User: Which surface of the 13 kDa major membrane protein from Francisellaceae does this minibinder cover?

Target: MMTLQEEKIQAPVFFKEYVKGRFILNIGEYNHPLILSATQVLEYQDKIDDIQSIKKSHLDLILATNPEIILIGTGEKQLLPPLEIINQIAKAGKSVDFMASDTACKTYNLLVNENRNVSCIII

Starting binder: SEQEEEILKYLEQVMEILKKEGVNINLVKNLFRLFKRFVEQDPDLVEVLEKMKEYLKQLKEESKDPDQKKALQEEIQKVQEQIEKTKAQQ

Predicted structure:
């Protein structure tokens, strides 16, 4: 279980907890994979169940935020992402970092607290 | 192993993307972090880092940008340090 100290994070959106695919943010509670910019939760139509179900439509949402940093949380285990994700991000001139979702939540919090323009997909 | 072969094939394909779309140093760093995590979980996968080092040396030699060459050399050294750390733990 991951618990973060709320009073040290000064950002519009940040994670409070990640437990078994459940996300508790300062702005609400979610029980599905999330797509975030540095400032908001982004709505998406195509269902995400795992890393293999991430599609170009999801990547387009995060690329539209013009992010400095892109994180993808792959779930409970570190997984090899589909090459298409890397290909699409590289074609856009961006980079992406992949990690287990609990690490991705912690990393996102650190980056938004530093006022970095981070976007993420977290499963 | 089958896992080793899968990851080595993936590495080759990722390196082809870097050659085709242009070398992005931040993406190289992130890919190293990805492969490092796999090797930390299973040190028998250290050959993945050896192969990554070979690909990075090739990218460095093909680069015409001195700043990119320097950045790639720095990443090559970091990969080498991880290889040595992994072998020392075995």
């Amino acid at each position: 279980m991951m618990t973060l100290q709320e009073e040290k994070i000064q950002a519009p959106v940040f994670f409070k907890e990640y437990v078994k695919g459940r996300f508790i943010l300062n702005i609400g509670e979610y029980n599905h994979p999330l797509i975030l910019s540095a400032t908001q939760v982004l709505e998406y139509q195509d269902k995400i169940d795992d890393i293999q179900s991430i599609k170009k439509s999801h990547l387009d949402l995060i690329l539209a935020t013009n992010p400095e940093i892109i994180l993808i949380g792959t779930g409970e285990k570190q997984l090899l992402p589909p090459l298409e994700i890397i290909n699409q991000i590289a074609k856009a001139g961006k980079s992406v970092d992949f990690m287990a979702s609990d690490t991705a939540c912690k990393t996102y919090n650190l980056l938004v607290n530093e006022n970095r323009n981070v976007s993420c997909i977290i499963i | 192993s089958e896992q080793e072969e899968e990851i080595l094939k993936y590495l080759e394909q990722v390196m082809e993307i870097l050659k085709k779309e242009g070398v992005n140093i931040n993406l190289v760093k992130n890919l190293f972090r990805l492969f490092k995590r796999f090797v930390e979980q299973d040190p028998d996968l250290v050959e993945v880092l050896e192969k990554m080092k070979e690909y990075l040396k090739q990218l460095k030699e093909e680069s015409k940008d001195p700043d990119q060459k320097k950045a790639l050399q720095e990443e090559i050294q970091k990969v080498q340090e991880q290889i040595e750390k992994t072998k020392a733990q075995q």

Reply: It covers a loop (Q78 to P82), a helix presenting L83, I86, N87 and A90, and a strand (V96 to M99). The binder's first helix lies against the loop and helix, while its second reaches the loop and strand. All structures and binding effects here come from computer prediction, not measurement.

User: Each trial modifies the template, the best design so far. What does K to R at position 53 do?

Reply: Predicted binding is essentially unchanged. This third-helix position keeps its positive charge, and neither side chain maintains contact with the target. The starting design remains the template.

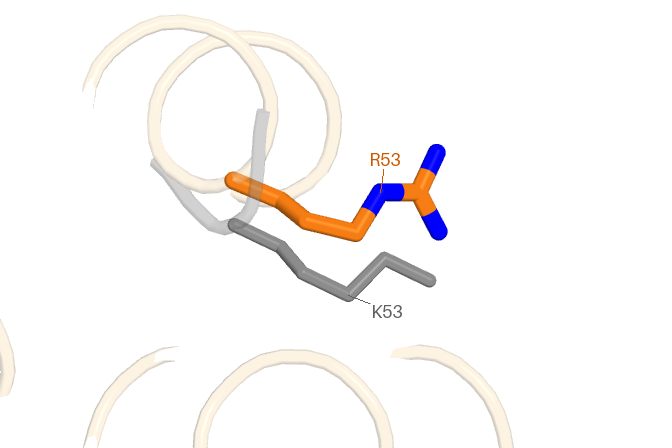
K to R at position 53, with no target residue near enough to draw; close-ups show old side chains in gray, new ones in orange and target residues in blue. Throughout, dashed lines are the polar contacts of just the one model drawn; the text follows the consensus of the predictions, so the two can differ.

User: And L to Q at position 34, in the second helix?

Reply: The mutation is predicted to be harmless, but no improvement, so it is not kept. L34 rests against the target's Q78 and P81, whereas glutamine hydrogen-bonds to Q78 and D97 and touches F98. The binder's R37 loses its bond to the F98 backbone, so gains and losses may cancel.

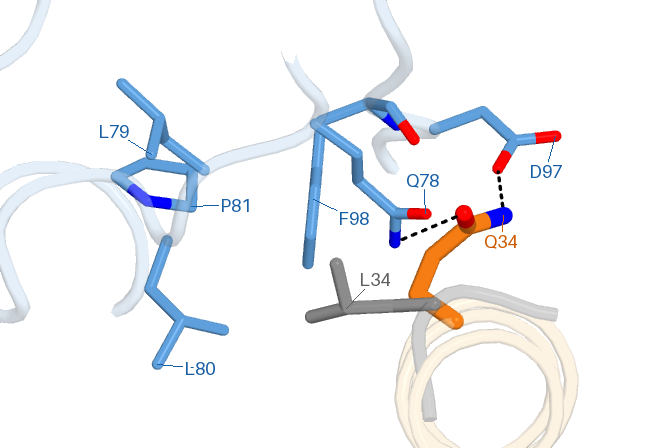
L to Q at position 34, with target residues Q78 to P81, D97 and F98.

User: What about N to D at position 24, R to L at position 33 and L to P at position 34?

Reply: Predicted binding is much weaker, and the template stays. Loop position 24 only grazes the target either way. Leucine cannot make R33's salt bridge to the target's D97, and proline may distort the second helix. The binder moves, pulling its Y10 off the target's L80 and P81. No single mutation can be blamed.

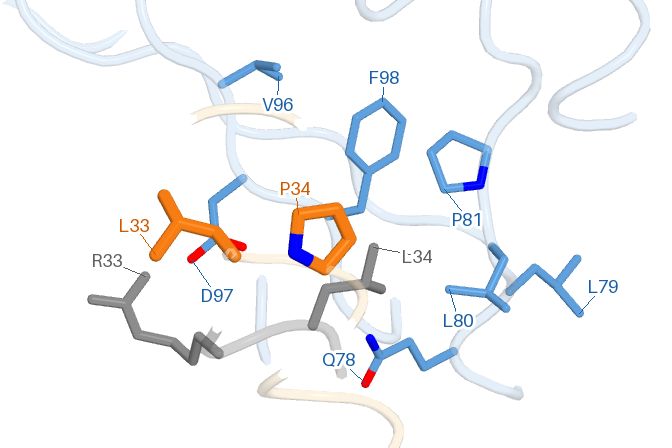
L to P at position 34 and R to L at position 33, with target residues Q78 to P81 and V96 to F98.

User: How does L to F at position 31 fare?

Reply: This variant is far less likely to bind, by the model, and is dropped. L31, in the second helix, brushes the target's I86; phenylalanine makes no lasting contact. The binder repositions and Y10 again leaves the loop, perhaps because the bulky ring disturbs how the binder's helices fit together.

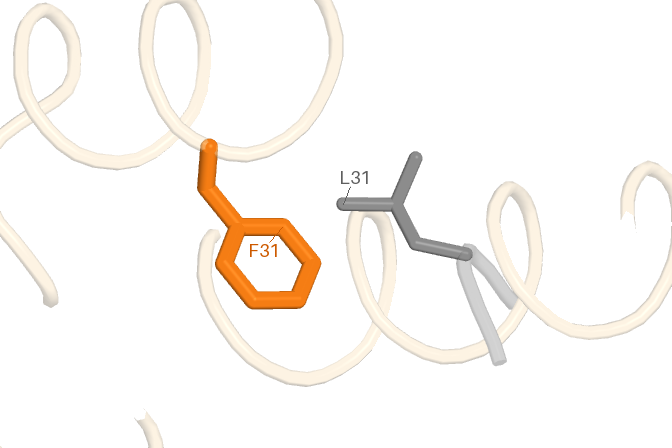
L to F at position 31, with the old binder overlaid on the new pose and no target residue in range.

User: Suppose E to I at position 6 comes with L to F at positions 31 and 34?

Reply: The predicted effect is strongly negative, so the template stands. E6 originally skims the target's L80 and L34 meets Q78 and P81, but the variant cannot be placed reliably. F31, already harmful alone, could be enough to explain this.

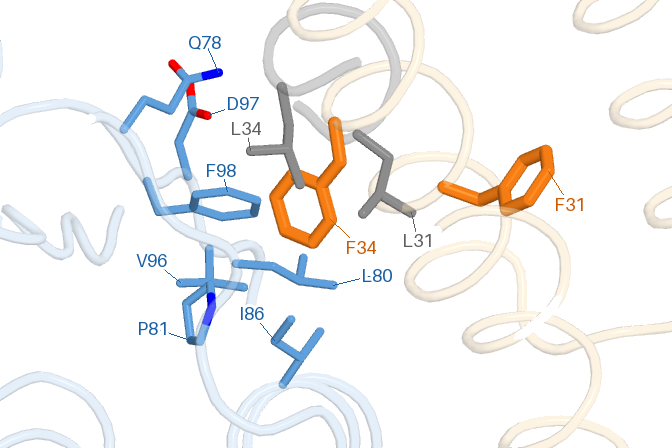
L to F at positions 31 and 34, with target residues including Q78, P81, I86 and F98.

User: What follows from Q to K at position 13, I to H at position 17 and K to R at position 87?

Reply: This design is predicted to bind more tightly and becomes the template. In the first helix, Q13 and I17 both touch the target's L83, and I17 also reaches I86 and N87. Their replacements hold no contact, and binder position 87 has none before or after. The binder resettles: Y10 leaves the loop, while its N26 meets the target's A90 and G93 and its L27 meets I86. The new seating may suit the second helix, but credit belongs to the set.

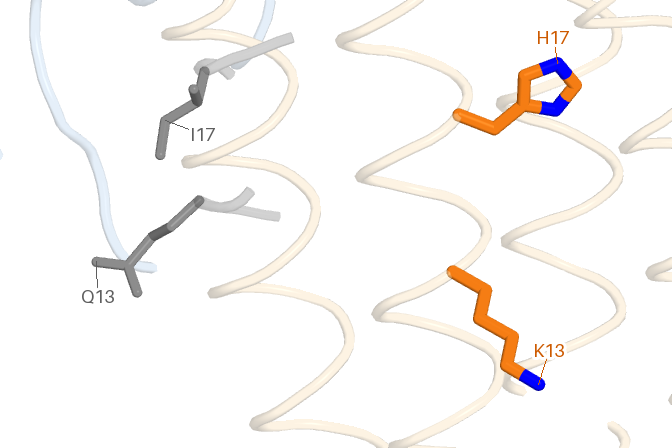
I to H at position 17 and Q to K at position 13, with the old binder overlaid on the new pose and no target residue in range.

User: On that template, what does Q to Y at position 58 do?

Reply: Predicted binding is weaker, so Q58 stays. Both side chains lean on the target's L83 from the third helix, and tyrosine adds a hydrogen bond to E84. The contacts do not explain the decline.

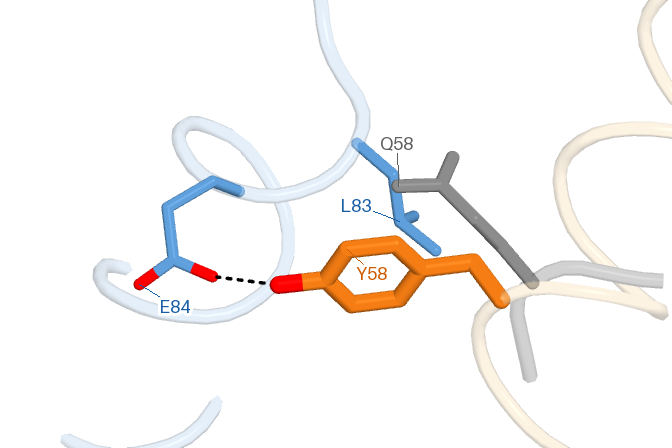
Q to Y at position 58, with target residues L83 and E84.

User: And L to E at position 27?

Reply: It is predicted to be very harmful and is discarded. L27, in the second helix, lies against the target's I86, N87 and A90. With glutamate, no dependable complex emerges, probably because burying a charge on this largely nonpolar patch is costly.

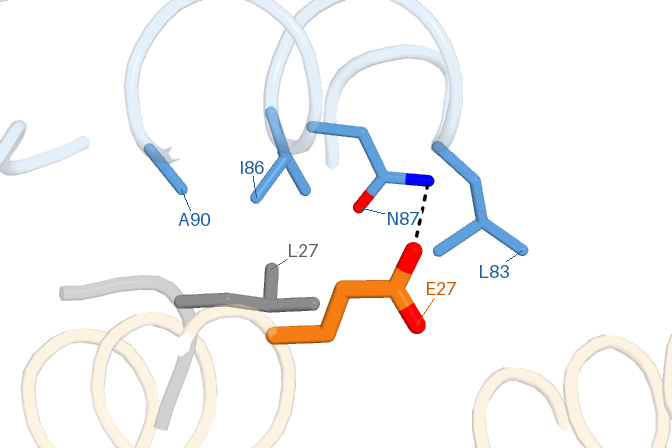
L to E at position 27, with target residues L83, I86, N87 and A90.

User: What happens with N to H at position 30?

Reply: The variant is predicted to bind much more weakly, leaving the template as it is. N30, also in the second helix, hydrogen-bonds to the target backbone at K94 and V96. Histidine keeps only the K94 bond and presses on I86 and A90, while the binder's L27 loses A90. The ring may be too large here.

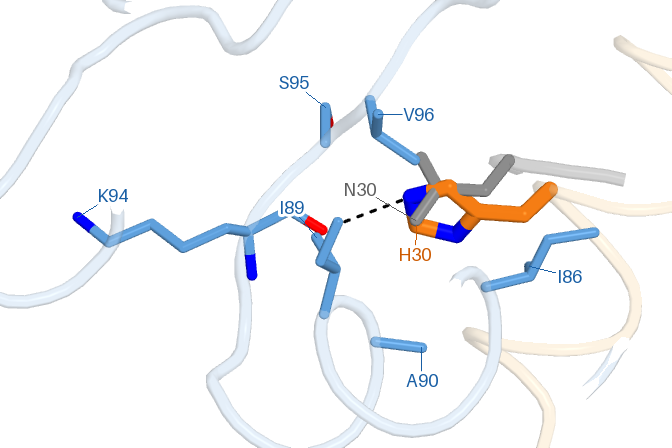
N to H at position 30, with target residues including I86, A90, K94 and V96.

User: How about L to A at position 31?

Reply: Predicted binding is far weaker, so leucine stays. In this template L31 sits against the target's I86, and with alanine the binder's placement becomes uncertain. Since both larger and smaller replacements do badly, leucine's size probably matters.

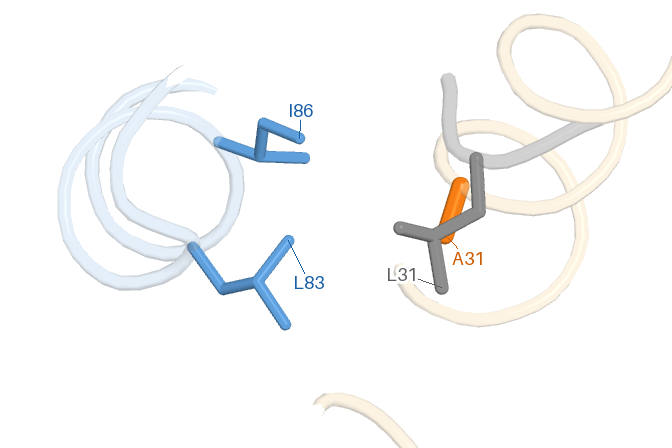
L to A at position 31, with target residues L83 and I86.

User: What of L to I at position 27, R to T at position 37 and Q to H at position 58?

Reply: Together they have a large negative predicted effect and are not adopted. No trustworthy arrangement appears. The template's R37 forms a salt bridge with the target's D97 and bonds to the F98 backbone, which short, neutral threonine is unlikely to replace. However, the L27 and Q58 contacts with the target helix are also at stake.

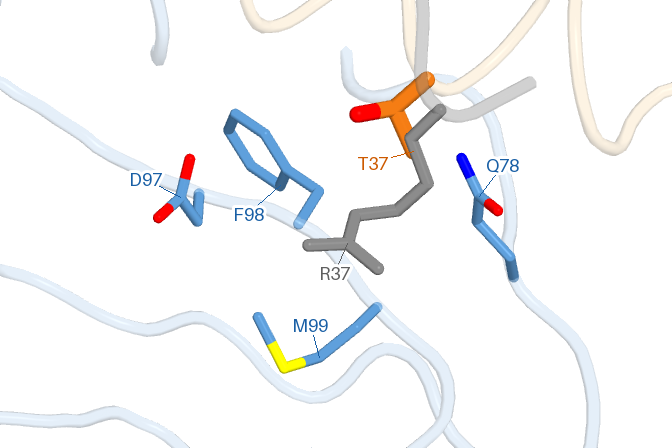
R to T at position 37, with target residues Q78, D97, F98 and M99.

User: And F to E at position 35, R to M at position 37 and Y to A at position 55?

Reply: The model makes this design much less likely to bind, and the template holds. The complex is too uncertain to read. Methionine lacks R37's charge, alanine removes the third-helix ring that touches the target's L83 and I86 and bonds to the P81 backbone, and glutamate puts a charge where F35 grazes L80. Any could contribute.

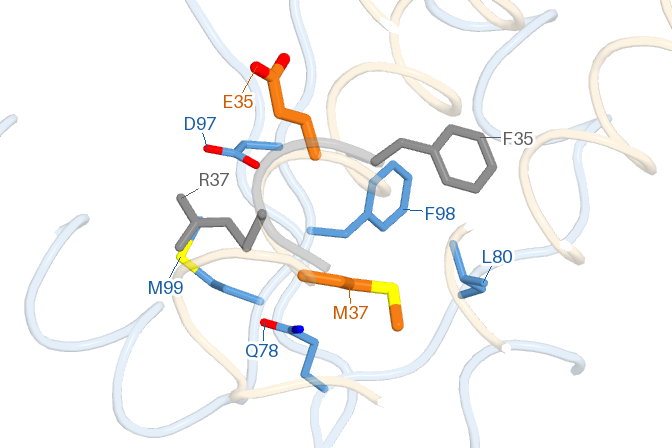
R to M at position 37 and F to E at position 35, overlaid on the earlier design's pose, with target residues including Q78, L80 and D97.

User: What do N to S at position 30, F to L at position 35 and K to Q at position 51 give?

Reply: Weaker predicted binding, so none is kept. Serine loses N30's bonds to the target backbone, and the binder's N26 and L27 come away from A90. L35 gains firmer contact with the target's L80, which position 51 touches either way. This trial cannot separate the three.

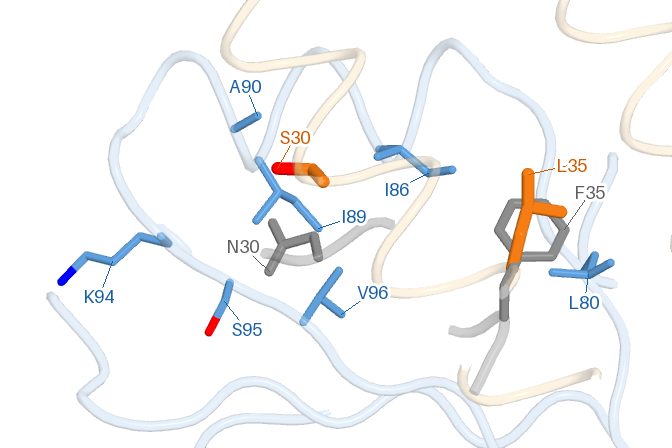
N to S at position 30 and F to L at position 35, with target residues including L80, I86, K94 and V96.

User: What about N to S at position 30 alone?

Reply: The predicted effect is about neutral, and the template is unchanged. Serine keeps the bond to the target's V96 backbone, while the binder's N24 and N26 gain backbone bonds to A90 and G93, perhaps offsetting contacts lost by L27 and L31. A small polar residue seems to fit.

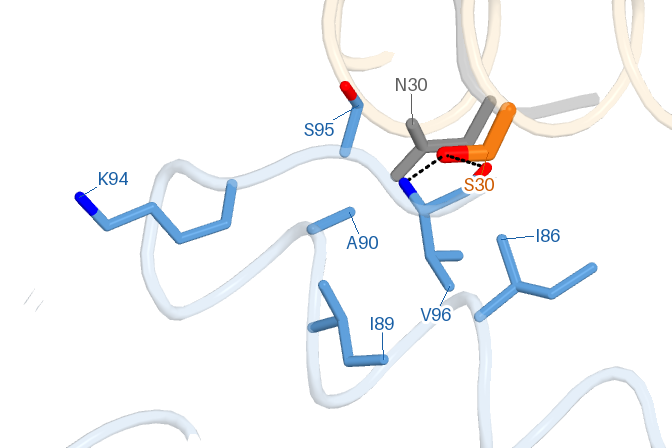
N to S at position 30, with target residues including I86, A90 and K94 to V96.

User: How do N to S at position 24, R to W at position 33 and Q to F at position 41 fare?

Reply: They are predicted to be very harmful as a group and are dropped. Tryptophan loses R33's bond to the target's V96 backbone and its contact with D97. Position 24 loses a faint contact, and 41 still only brushes Q78. Losing R33 is a plausible but unisolated cause.

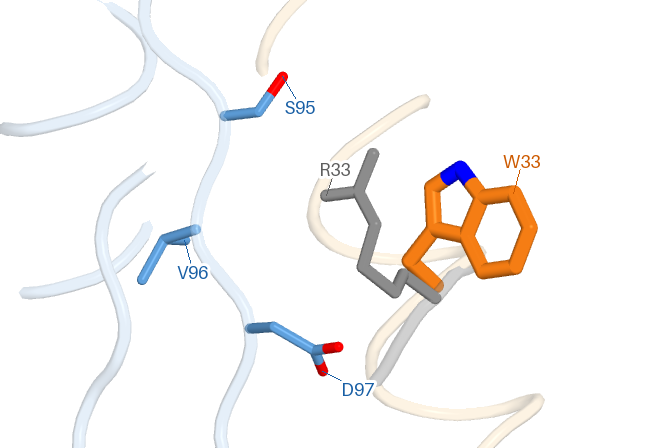
R to W at position 33, with target residues S95, V96 and D97.

User: And K to Q at position 51 alone?

Reply: Predicted binding hardly moves, so K51 stays. Both side chains touch the target's L80 from the third helix, suggesting the charge matters little. With S30 also harmless alone, their earlier joint decline points to L35 or to the combination.

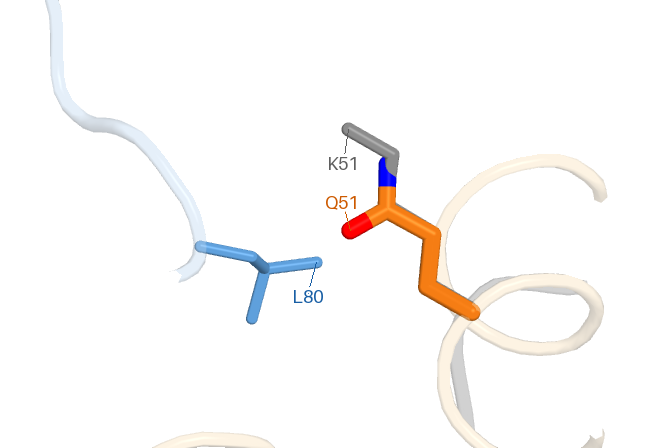
K to Q at position 51, with target residue L80.

User: What does E to K at position 12 do?

Reply: Predicted binding is stronger, and this becomes the template. Neither residue at this first-helix position holds onto the target, yet the binder's E6, I7 and Y10 gain contact with L80. Meanwhile L31 loses I86, K51 loses L80 and R37 loses its F98 bond. The charge reversal presumably acts indirectly.

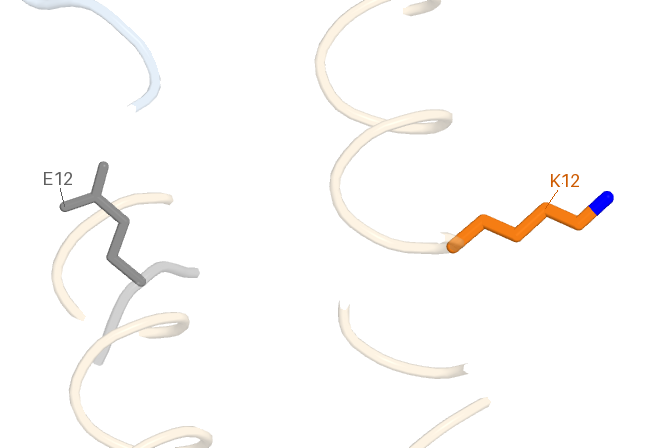
E to K at position 12, with the old binder overlaid on the new pose and no target residue in range.

User: Which design is best overall, and what does this target want?

Reply: The best carries K12, K13, H17 and R87. It is predicted to bind much more tightly than the start, with a confidently modelled interface.

Final binder: SEQEEEILKYLKKVMEHLKKEGVNINLVKNLFRLFKRFVEQDPDLVEVLEKMKEYLKQLKEESKDPDQKKALQEEIQKVQEQIEKTRAQQ

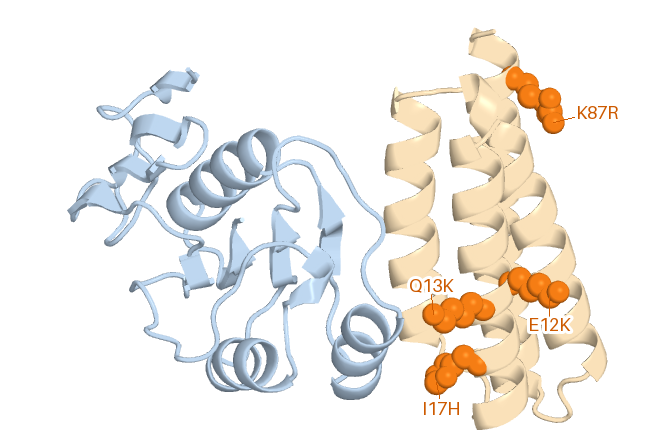
The final complex, with the target pale blue, the binder pale orange and side chains that differ from the start as orange spheres.

The predictions favor a nonpolar residue at binder position 27 against the target's I86 and A90, with leucine at 31. Position 30 suits a small polar side chain that bonds to the target backbone. R33 and R37 offer long, positive side chains near D97, though neither is tested alone. The binder's Y10, L34 and F38 cover the loop around L80, with glutamine tolerated at 34, while K13 and H17 now meet the target's L83.

The predictions argue against a negative charge at 27, histidine at 30, phenylalanine or alanine at 31, and tyrosine at 58.